The starting design was a 63-residue minibinder against bis(5'-nucleosyl)-tetraphosphatase [asymmetrical].

Target sequence: MAREISAGVILFRRTPEPHYLLLHYESGHWDFPKGHIEPGEDAQQTAMRELKEETGISDLSFVDGYKQSLRYFFRQKGIGIFKLVIYFLAETDWSEVSLSDEHIGFDWLPYDLAMSRLTFKNSQDLLAQAHEHLRAARPSGQGDE

Starting binder sequence: SYSDYFDIDFDELLEMLEENGGDFAAVKAEFGKIVYANFDDPDEAARFISEVMEEFQEEVEAQ

Predicted complex (target, then binder):
């Protein structure tokens, strides 16, 4: 069985609540930015490179303590694939998006709308975990994770 | 919506394994029913089931 490894980022802006970047892929689905890890890269470097290639955004700050993975099996064009995707969580102050040719749209969405927009349940689960992580990582005066 | 496309989460197979008391053959049977219901070609379905179960078992046992 073929194996694929990718990395991506759940990117948000605060205004003042988190608004999450979703991309509309040419296949018709909505998901986070991600792509294949290249030789010599770690997953975080891949997530940054793919974000820049797909959206033009390179100004971001990773949120500590969020690193999640999806593992799934799929079949495409007669080939079985085991896929691993590693996701990080990051904040940006930058709102301008310059899409690559592989995407047909984008949106910055608050949590409830992003959950409704995401096509796949596993991506929805990732967003739920990311949103909870941000809520638990309140300003230092609260002491919660 | 894709006749050539099928996916299943690793965690769904883990739930089946736990529900079946760690019995991989039982998981293969349950998973196989789902795959045959979604594939047009039974020989391709059988190959995919075997490939997924082999990889799934290796990943579980590597933990």
């Amino acid at each position: 069985m073929a194996r694929e490894i990718s990395a991506g980022v759940i990117l948000f802006r605060r205004t003042p609540e988190p608004h999450y970047l979703l991309l509309h892929y040419e296949s018709g689905h909505w998901d986070f930015p991600k792509g294949h890890i290249e030789p010599g890269e770690d997953a975080q470097q891949t997530a940054m490179r793919e974000l820049k290639e797909e959206t033009g955004i390179s100004d971001l700050s990773f949120v500590d303590g969020y690193k999640q993975s999806l593992r799934y099996f799929f079949r495409q064009k007669g080939i079985g694939i085991f896929k691993l995707v590693i996701y990080f969580l990051a904040e940006t102050d930058w709102s301008e998006v310059s899409l690559s040719d592989e995407h047909i749209g984008f949106d910055w969405l608050p949590y409830d709308l992003a959950m409704s927009r995401l096509t796949f349940k596993n991506s929805q689960d990732l967003l739920a975990q990311a949103h909870e992580h941000l809520r638990a990582a309140r300003p230092s005066g609260q002491g919660d994770e | 919506s894709y006749s050539d496309y099928f996916d299943i989460d690793f965690d769904e197979l883990l739930e089946m394994l736990e529900e079946n008391g760690g019995d991989f053959a039982a998981v293969k049977a349950e998973f196989g029913k789902i795959v045959y219901a979604n594939f047009d070609d039974p020989d391709e379905a059988a190959r995919f089931i075997s490939e997924v179960m082999e990889e799934f078992q290796e990943e579980v046992e590597a933990q």

All structures and effects on binding described here were computed by a structure prediction model, so they are plausible estimates, not measured results.

The binder laid a short strand alongside a target strand, with Phe6, Ile8 and Phe10 making backbone hydrogen bonds to the target's Arg75, Phe73 and Arg71, respectively. Binder residues Ile8, Phe10, Leu13, Val52 and Phe56 gathered around target Phe73. From the binder's third helix, Phe48 rested against target Phe74, Arg75 and Gly80, while Glu44 formed a salt bridge with target Arg75, and Glu55 and Glu59 paired with target Arg3. This design was the first reference, meaning the best binder so far, on which edits were made and against which they were judged.

The first design combined Asp9 to Gly with Phe48 to Tyr and ranked far lower. Asp9, in the binder's strand, had hydrogen-bonded to target Asn122. Glycine removed that side chain, while tyrosine added a hydroxyl to a ring in the interface. No reliable binding arrangement emerged, and neither edit could be blamed alone.

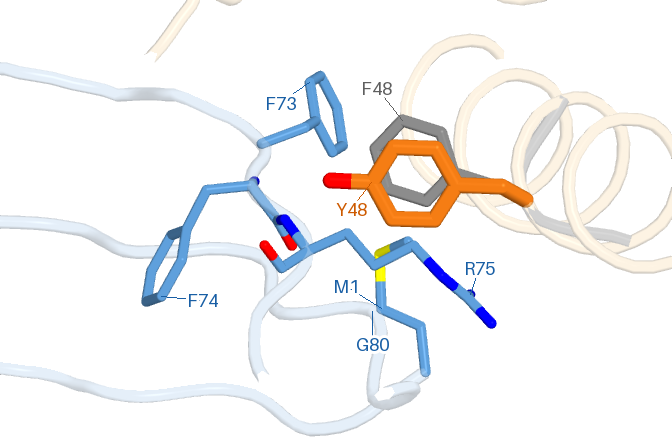
Phe48 to Tyr is overlaid on the reference pose near target Phe74, Arg75 and Gly80, with the old side chain gray, the new one orange and target residues blue. Throughout, dashed lines are the polar contacts of just the one model drawn; the text goes by what most predictions agree on, which may be fewer bonds.

Pairing Phe48 to Tyr with Phe56 to Ala was predicted to destabilize the complex greatly. Alanine removed a ring that had lain against target Phe73, and the binder could not be placed with confidence. The tyrosine was common to both designs so far, but its own effect had not been isolated.

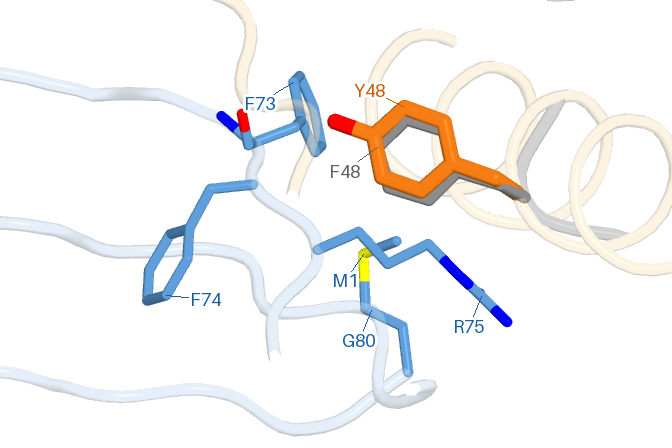
Phe48 to Tyr is superimposed on the reference pose beside target Met1, Phe73, Phe74, Arg75 and Gly80.

Asp9 to Asn together with Glu55 to Gly ranked lower. Asparagine kept the hydrogen bond to target Asn122. Glycine gave up the salt bridge to target Arg3 and most of the packing against target Met1, Phe73 and Phe82, and binder Phe10 also lost touch with Phe82. Those losses, and glycine's tendency to loosen helices, made position 55 the likelier cause, though an unproven one.

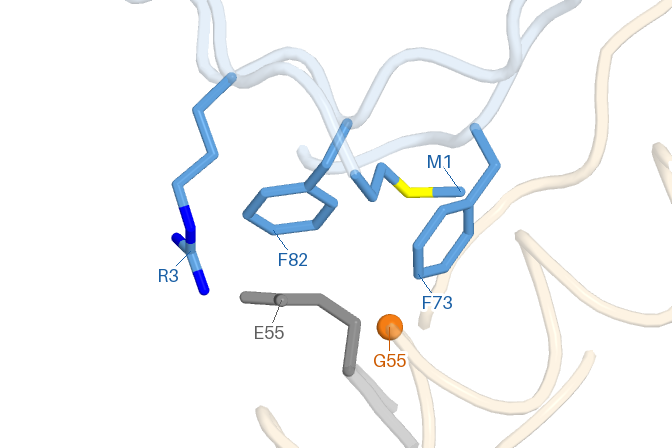
Glu55 to Gly is shown with target Met1, Arg3, Phe73 and Phe82.

On its own, Asp9 to Ile was expected to reduce affinity sharply. An isoleucine side chain cannot hydrogen-bond to target Asn122, and its branched, nonpolar bulk may have fitted poorly beside that polar residue. Without a trustworthy pose, the cause remained uncertain.

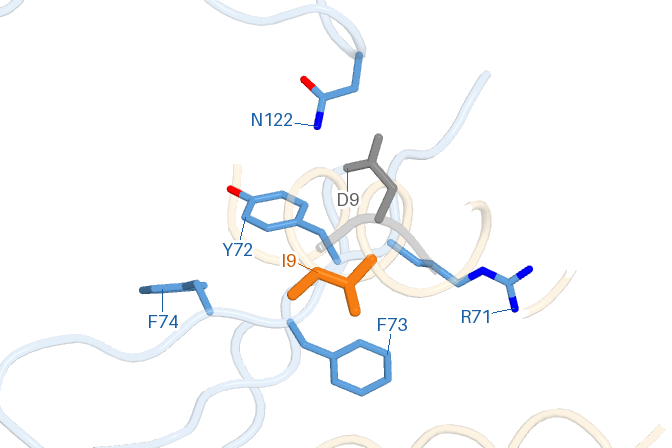
Asp9 to Ile is overlaid on the reference pose near target Arg71, Tyr72 and Asn122.

Changing Tyr5 to Val left the ranking about level. The tyrosine, in the loop before the binder's strand, had leaned on target Phe74, whereas valine only grazed target Arg75. Binder Val52 also lost contact with target Met1. Apparently these contacts contributed little in this reference.

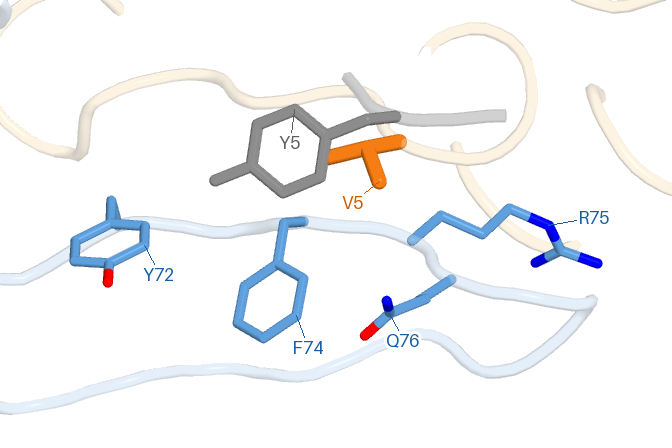
Tyr5 to Val is shown with target Tyr72, Phe74, Arg75 and Gln76.

The edit Tyr2 to Asn was expected to enhance affinity. This loop tyrosine had only brushed target Ser27, asparagine made no lasting contact, and binder Val52 again drew away from target Met1. The contacts did not explain the gain. The design became the reference, carrying Asn2 forward.

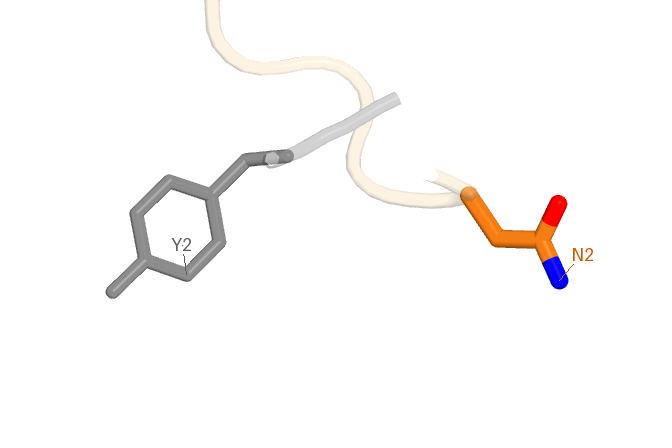
Tyr2 to Asn is shown with the old binder laid onto the new pose and no target residue near enough to draw.

With Arg47 to Tyr, predicted affinity was essentially unchanged. Neither side chain engaged the target consistently from this spot on the third helix, which probably explains why trading a charge for a ring mattered so little.

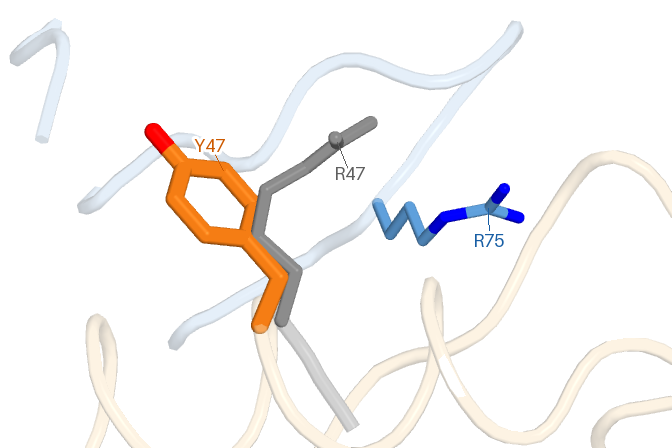
Arg47 to Tyr is shown with target Arg75.

Glu51 to Tyr, one helical turn along, ranked far lower. Glutamate had only skimmed target Met1 and Gly80. Tyrosine hydrogen-bonded to the backbone of target Ala2 and Phe82 and pressed against target Gly80 and Ile81, but binder Phe10 and Glu55 both lost their packing on Phe82. The large ring may have made its new contacts at the expense of more useful ones, which is why an edit should be judged across the whole interface.

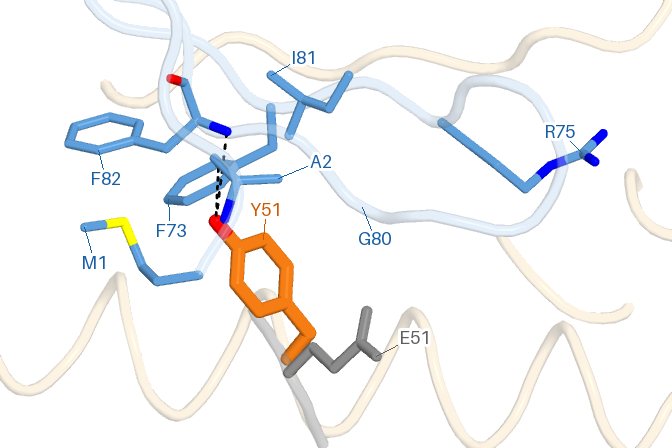
Glu51 to Tyr is shown among target Met1, Ala2, Gly80, Ile81 and Phe82.

Phe10 to Val was predicted to destabilize the complex. At the start of the first helix, valine preserved the backbone hydrogen bond to target Arg71 and the packing against target Arg71 and Phe73. It fell short of target Phe82, however, and that lost hydrophobic contact plausibly accounted for the drop.

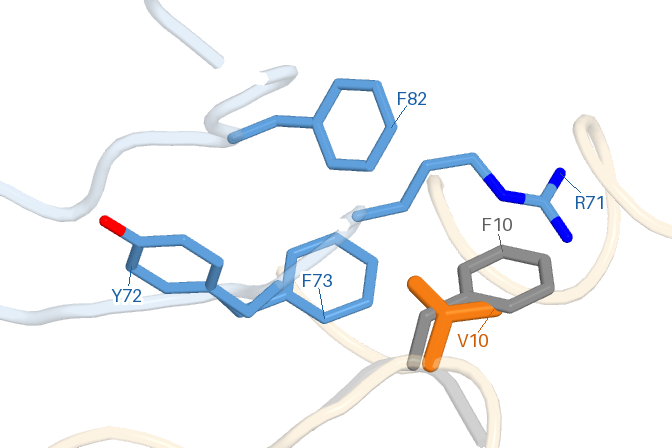
Phe10 to Val is shown with target Arg71, Tyr72, Phe73 and Phe82.

The design carrying Asp7 to Ile ranked alongside the reference. This strand position exchanged its contact with target Phe74 for contacts with target Tyr72 and Phe120, and binder Tyr5 also parted from Phe74. A nonpolar side chain suits such aromatic neighbors, but the gains and losses may have canceled.

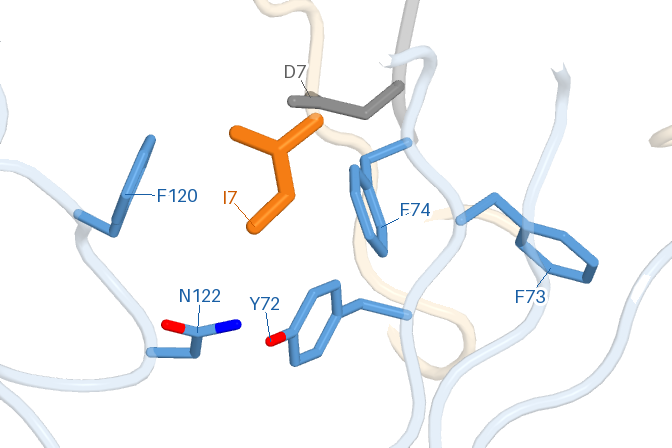
Asp7 to Ile is shown near target Tyr72, Phe74 and Phe120.

Together, Asp7 to Gln and Glu44 to Asp were predicted to stabilize the complex. Glutamine, longer than aspartate and uncharged, kept the contact with target Phe74 while also reaching target Tyr72 and Phe120. Asp44 retained the salt bridge to target Arg75 with a shorter side chain, and binder Tyr5 gained packing against target Ser27, His29 and Phe120. Fuller coverage of this aromatic patch was a plausible reason, although neither edit was tested alone. Both passed into the new reference.

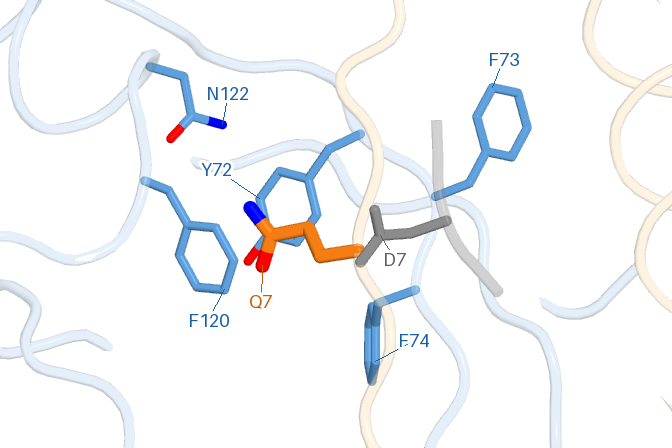
Asp7 to Gln is shown near target Tyr72, Phe74 and Phe120.

Asp9 to Gly, now made alone, ranked higher. The aspartate's hydrogen bond and packing with target Asn122 gave way to faint contact with target Arg71, Tyr72 and Asn122, so that bond was evidently dispensable here. Glycine's small size or flexibility may have let the strand settle, which would also fit the poor result with bulky isoleucine. The earlier Gly9 design had included Tyr48 and used a different reference, and either difference could have mattered. Gly9 joined the reference.

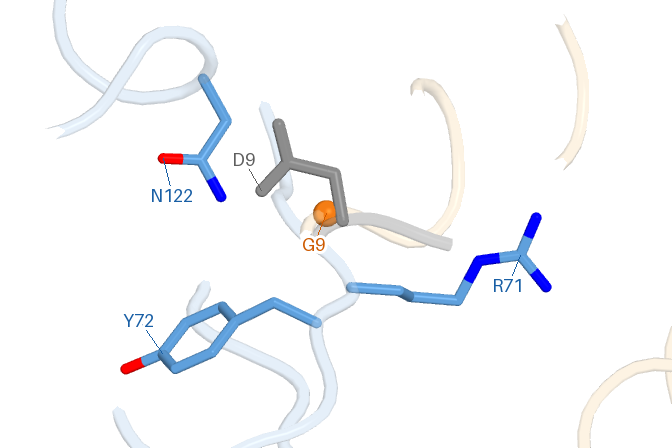
Asp9 to Gly is shown with target Arg71, Tyr72 and Asn122.

Glu59 to Val made no appreciable difference to expected affinity. Near the end of the third helix, valine gave up salt bridges to target Arg3 and Arg71 but stayed against target Phe82. Salt bridges compete with hydration of their charges, so these may have offered little net benefit.

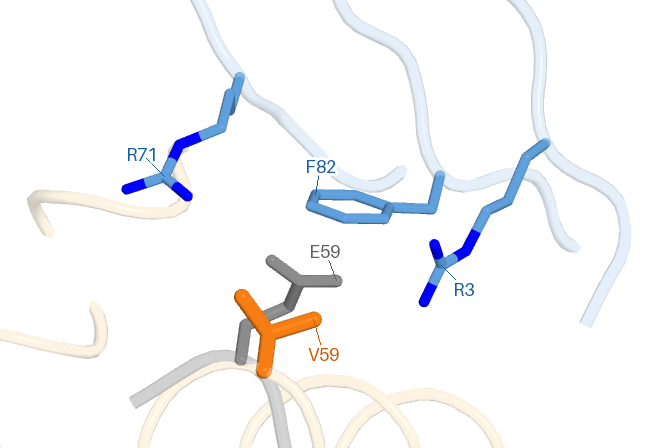
Glu59 to Val is shown with target Arg3, Arg71 and Phe82.

After Phe56 to Leu, the ranking held about steady. Phenylalanine had rested on target Phe73, which leucine scarcely reached. The binder's other hydrophobic residues around that ring probably covered it well enough.

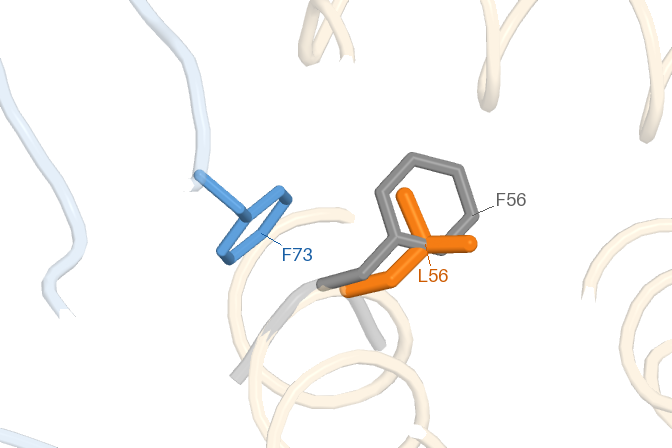
Phe56 to Leu is shown beside target Phe73.

Combining Phe10 to His with Phe48 to Lys was expected to reduce affinity severely. Both edits put polar side chains at packing sites, one facing target Phe73 and Phe82, the other target Phe74 and Arg75, where lysine may also have met charge repulsion. No dependable pose was found, and the two effects could not be separated.

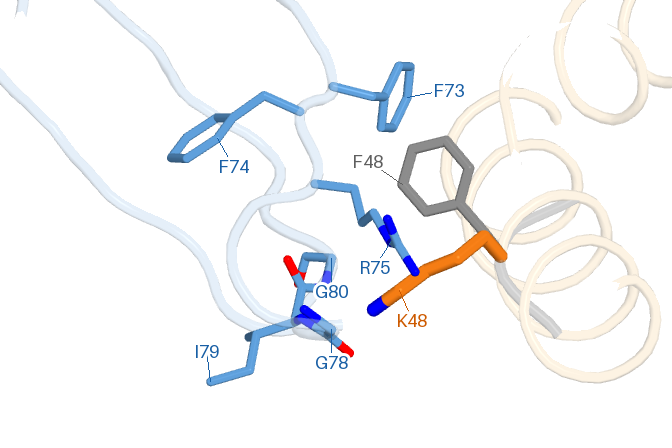
Phe48 to Lys is overlaid on the reference pose near target Phe74, Arg75 and Gly80.

Phe10 to Val, repeated on the current reference, ranked about the same. This time valine reached target Phe82 while keeping the backbone hydrogen bond and the packing against target Arg71 and Phe73. The two valine designs suggested that reaching Phe82 mattered more than having a ring, and that an edit's cost can depend on the rest of the binder.

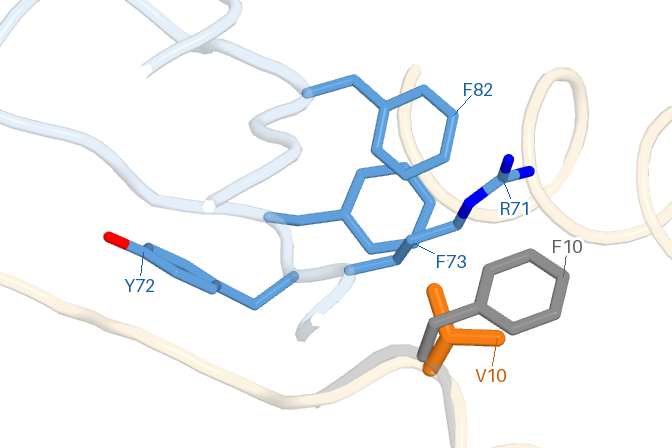
Phe10 to Val is shown against target Arg71, Phe73 and Phe82.

Phe48 to Tyr with Glu55 to Val left the predicted stability of the complex much as it was. Tyr48 stayed against target Arg75 and Gly80 and traded target Phe74 for Met1. Val55 lost the salt bridge to target Arg3 but, unlike the earlier glycine, still packed against target Met1, Phe73 and Phe82. Tyrosine could therefore be accommodated in this setting, and packing seemed more important than charge at position 55.

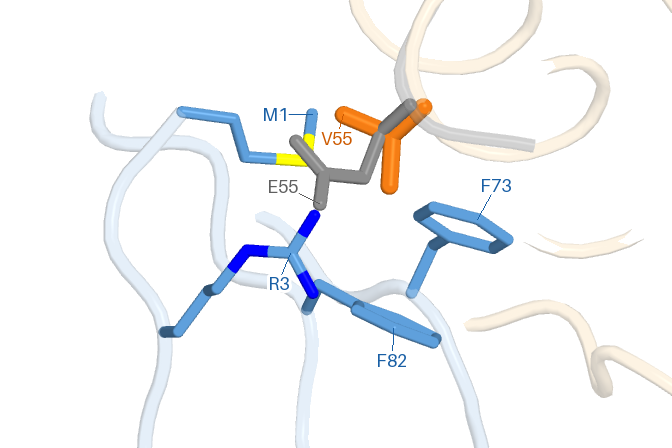
Glu55 to Val is shown with target Met1, Arg3, Phe73 and Phe82.

The Asp4 to Glu design ranked on a par with the reference. In the binder's opening loop, aspartate had lain against target Lys77 and hydrogen-bonded to the backbone of target Lys77 and Gly78. The longer glutamate instead bonded through its own backbone to target Arg75, perhaps an even exchange.

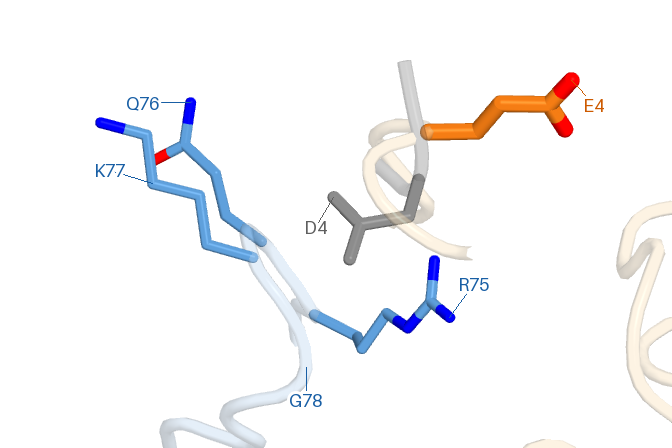
Asp4 to Glu is shown with target Arg75, Gln76, Lys77 and Gly78.

The best design overall carried Tyr2 to Asn, Asp7 to Gln, Asp9 to Gly and Glu44 to Asp. It ranked far higher than the start, and its interface was predicted with confidence.

Final binder sequence: SNSDYFQIGFDELLEMLEENGGDFAAVKAEFGKIVYANFDDPDDAARFISEVMEEFQEEVEAQ

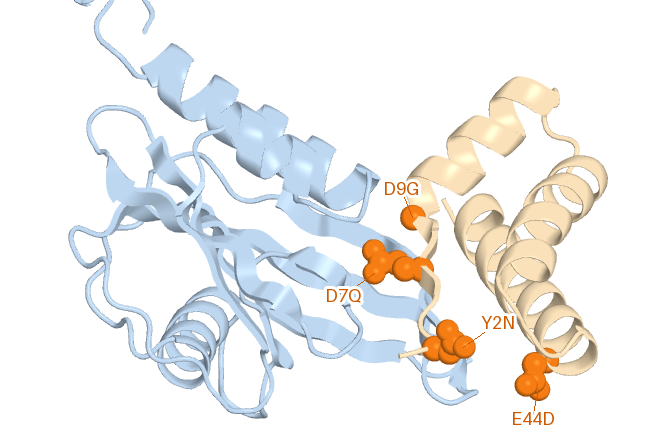
The whole final complex is shown with the target pale blue, the binder pale orange and the side chains that differ from the start as orange spheres.

Against this target, the predictions favored a binder whose backbone at positions 6, 8 and 10 paired with the target strand from Arg71 to Arg75, with hydrophobic side chains surrounding target Phe73. They favored a nonpolar residue at binder position 10 that reached target Phe82, an aromatic ring at 48, and enough side chain at 55 to pack against target Met1, Phe73 and Phe82. The best combination also had asparagine at 2, glycine at 9, Tyr5 and Gln7 over target Phe74 and Phe120, and an acid at 44 facing target Arg75. The charges at binder positions 55 and 59 and the ring at 56 appeared replaceable. The predictions argued against isoleucine at 9, tyrosine at 51 and edits that cost contact with target Phe82. On the weaker evidence of paired edits, they also discouraged glycine at 55, alanine at 56, and histidine at 10 together with lysine at 48.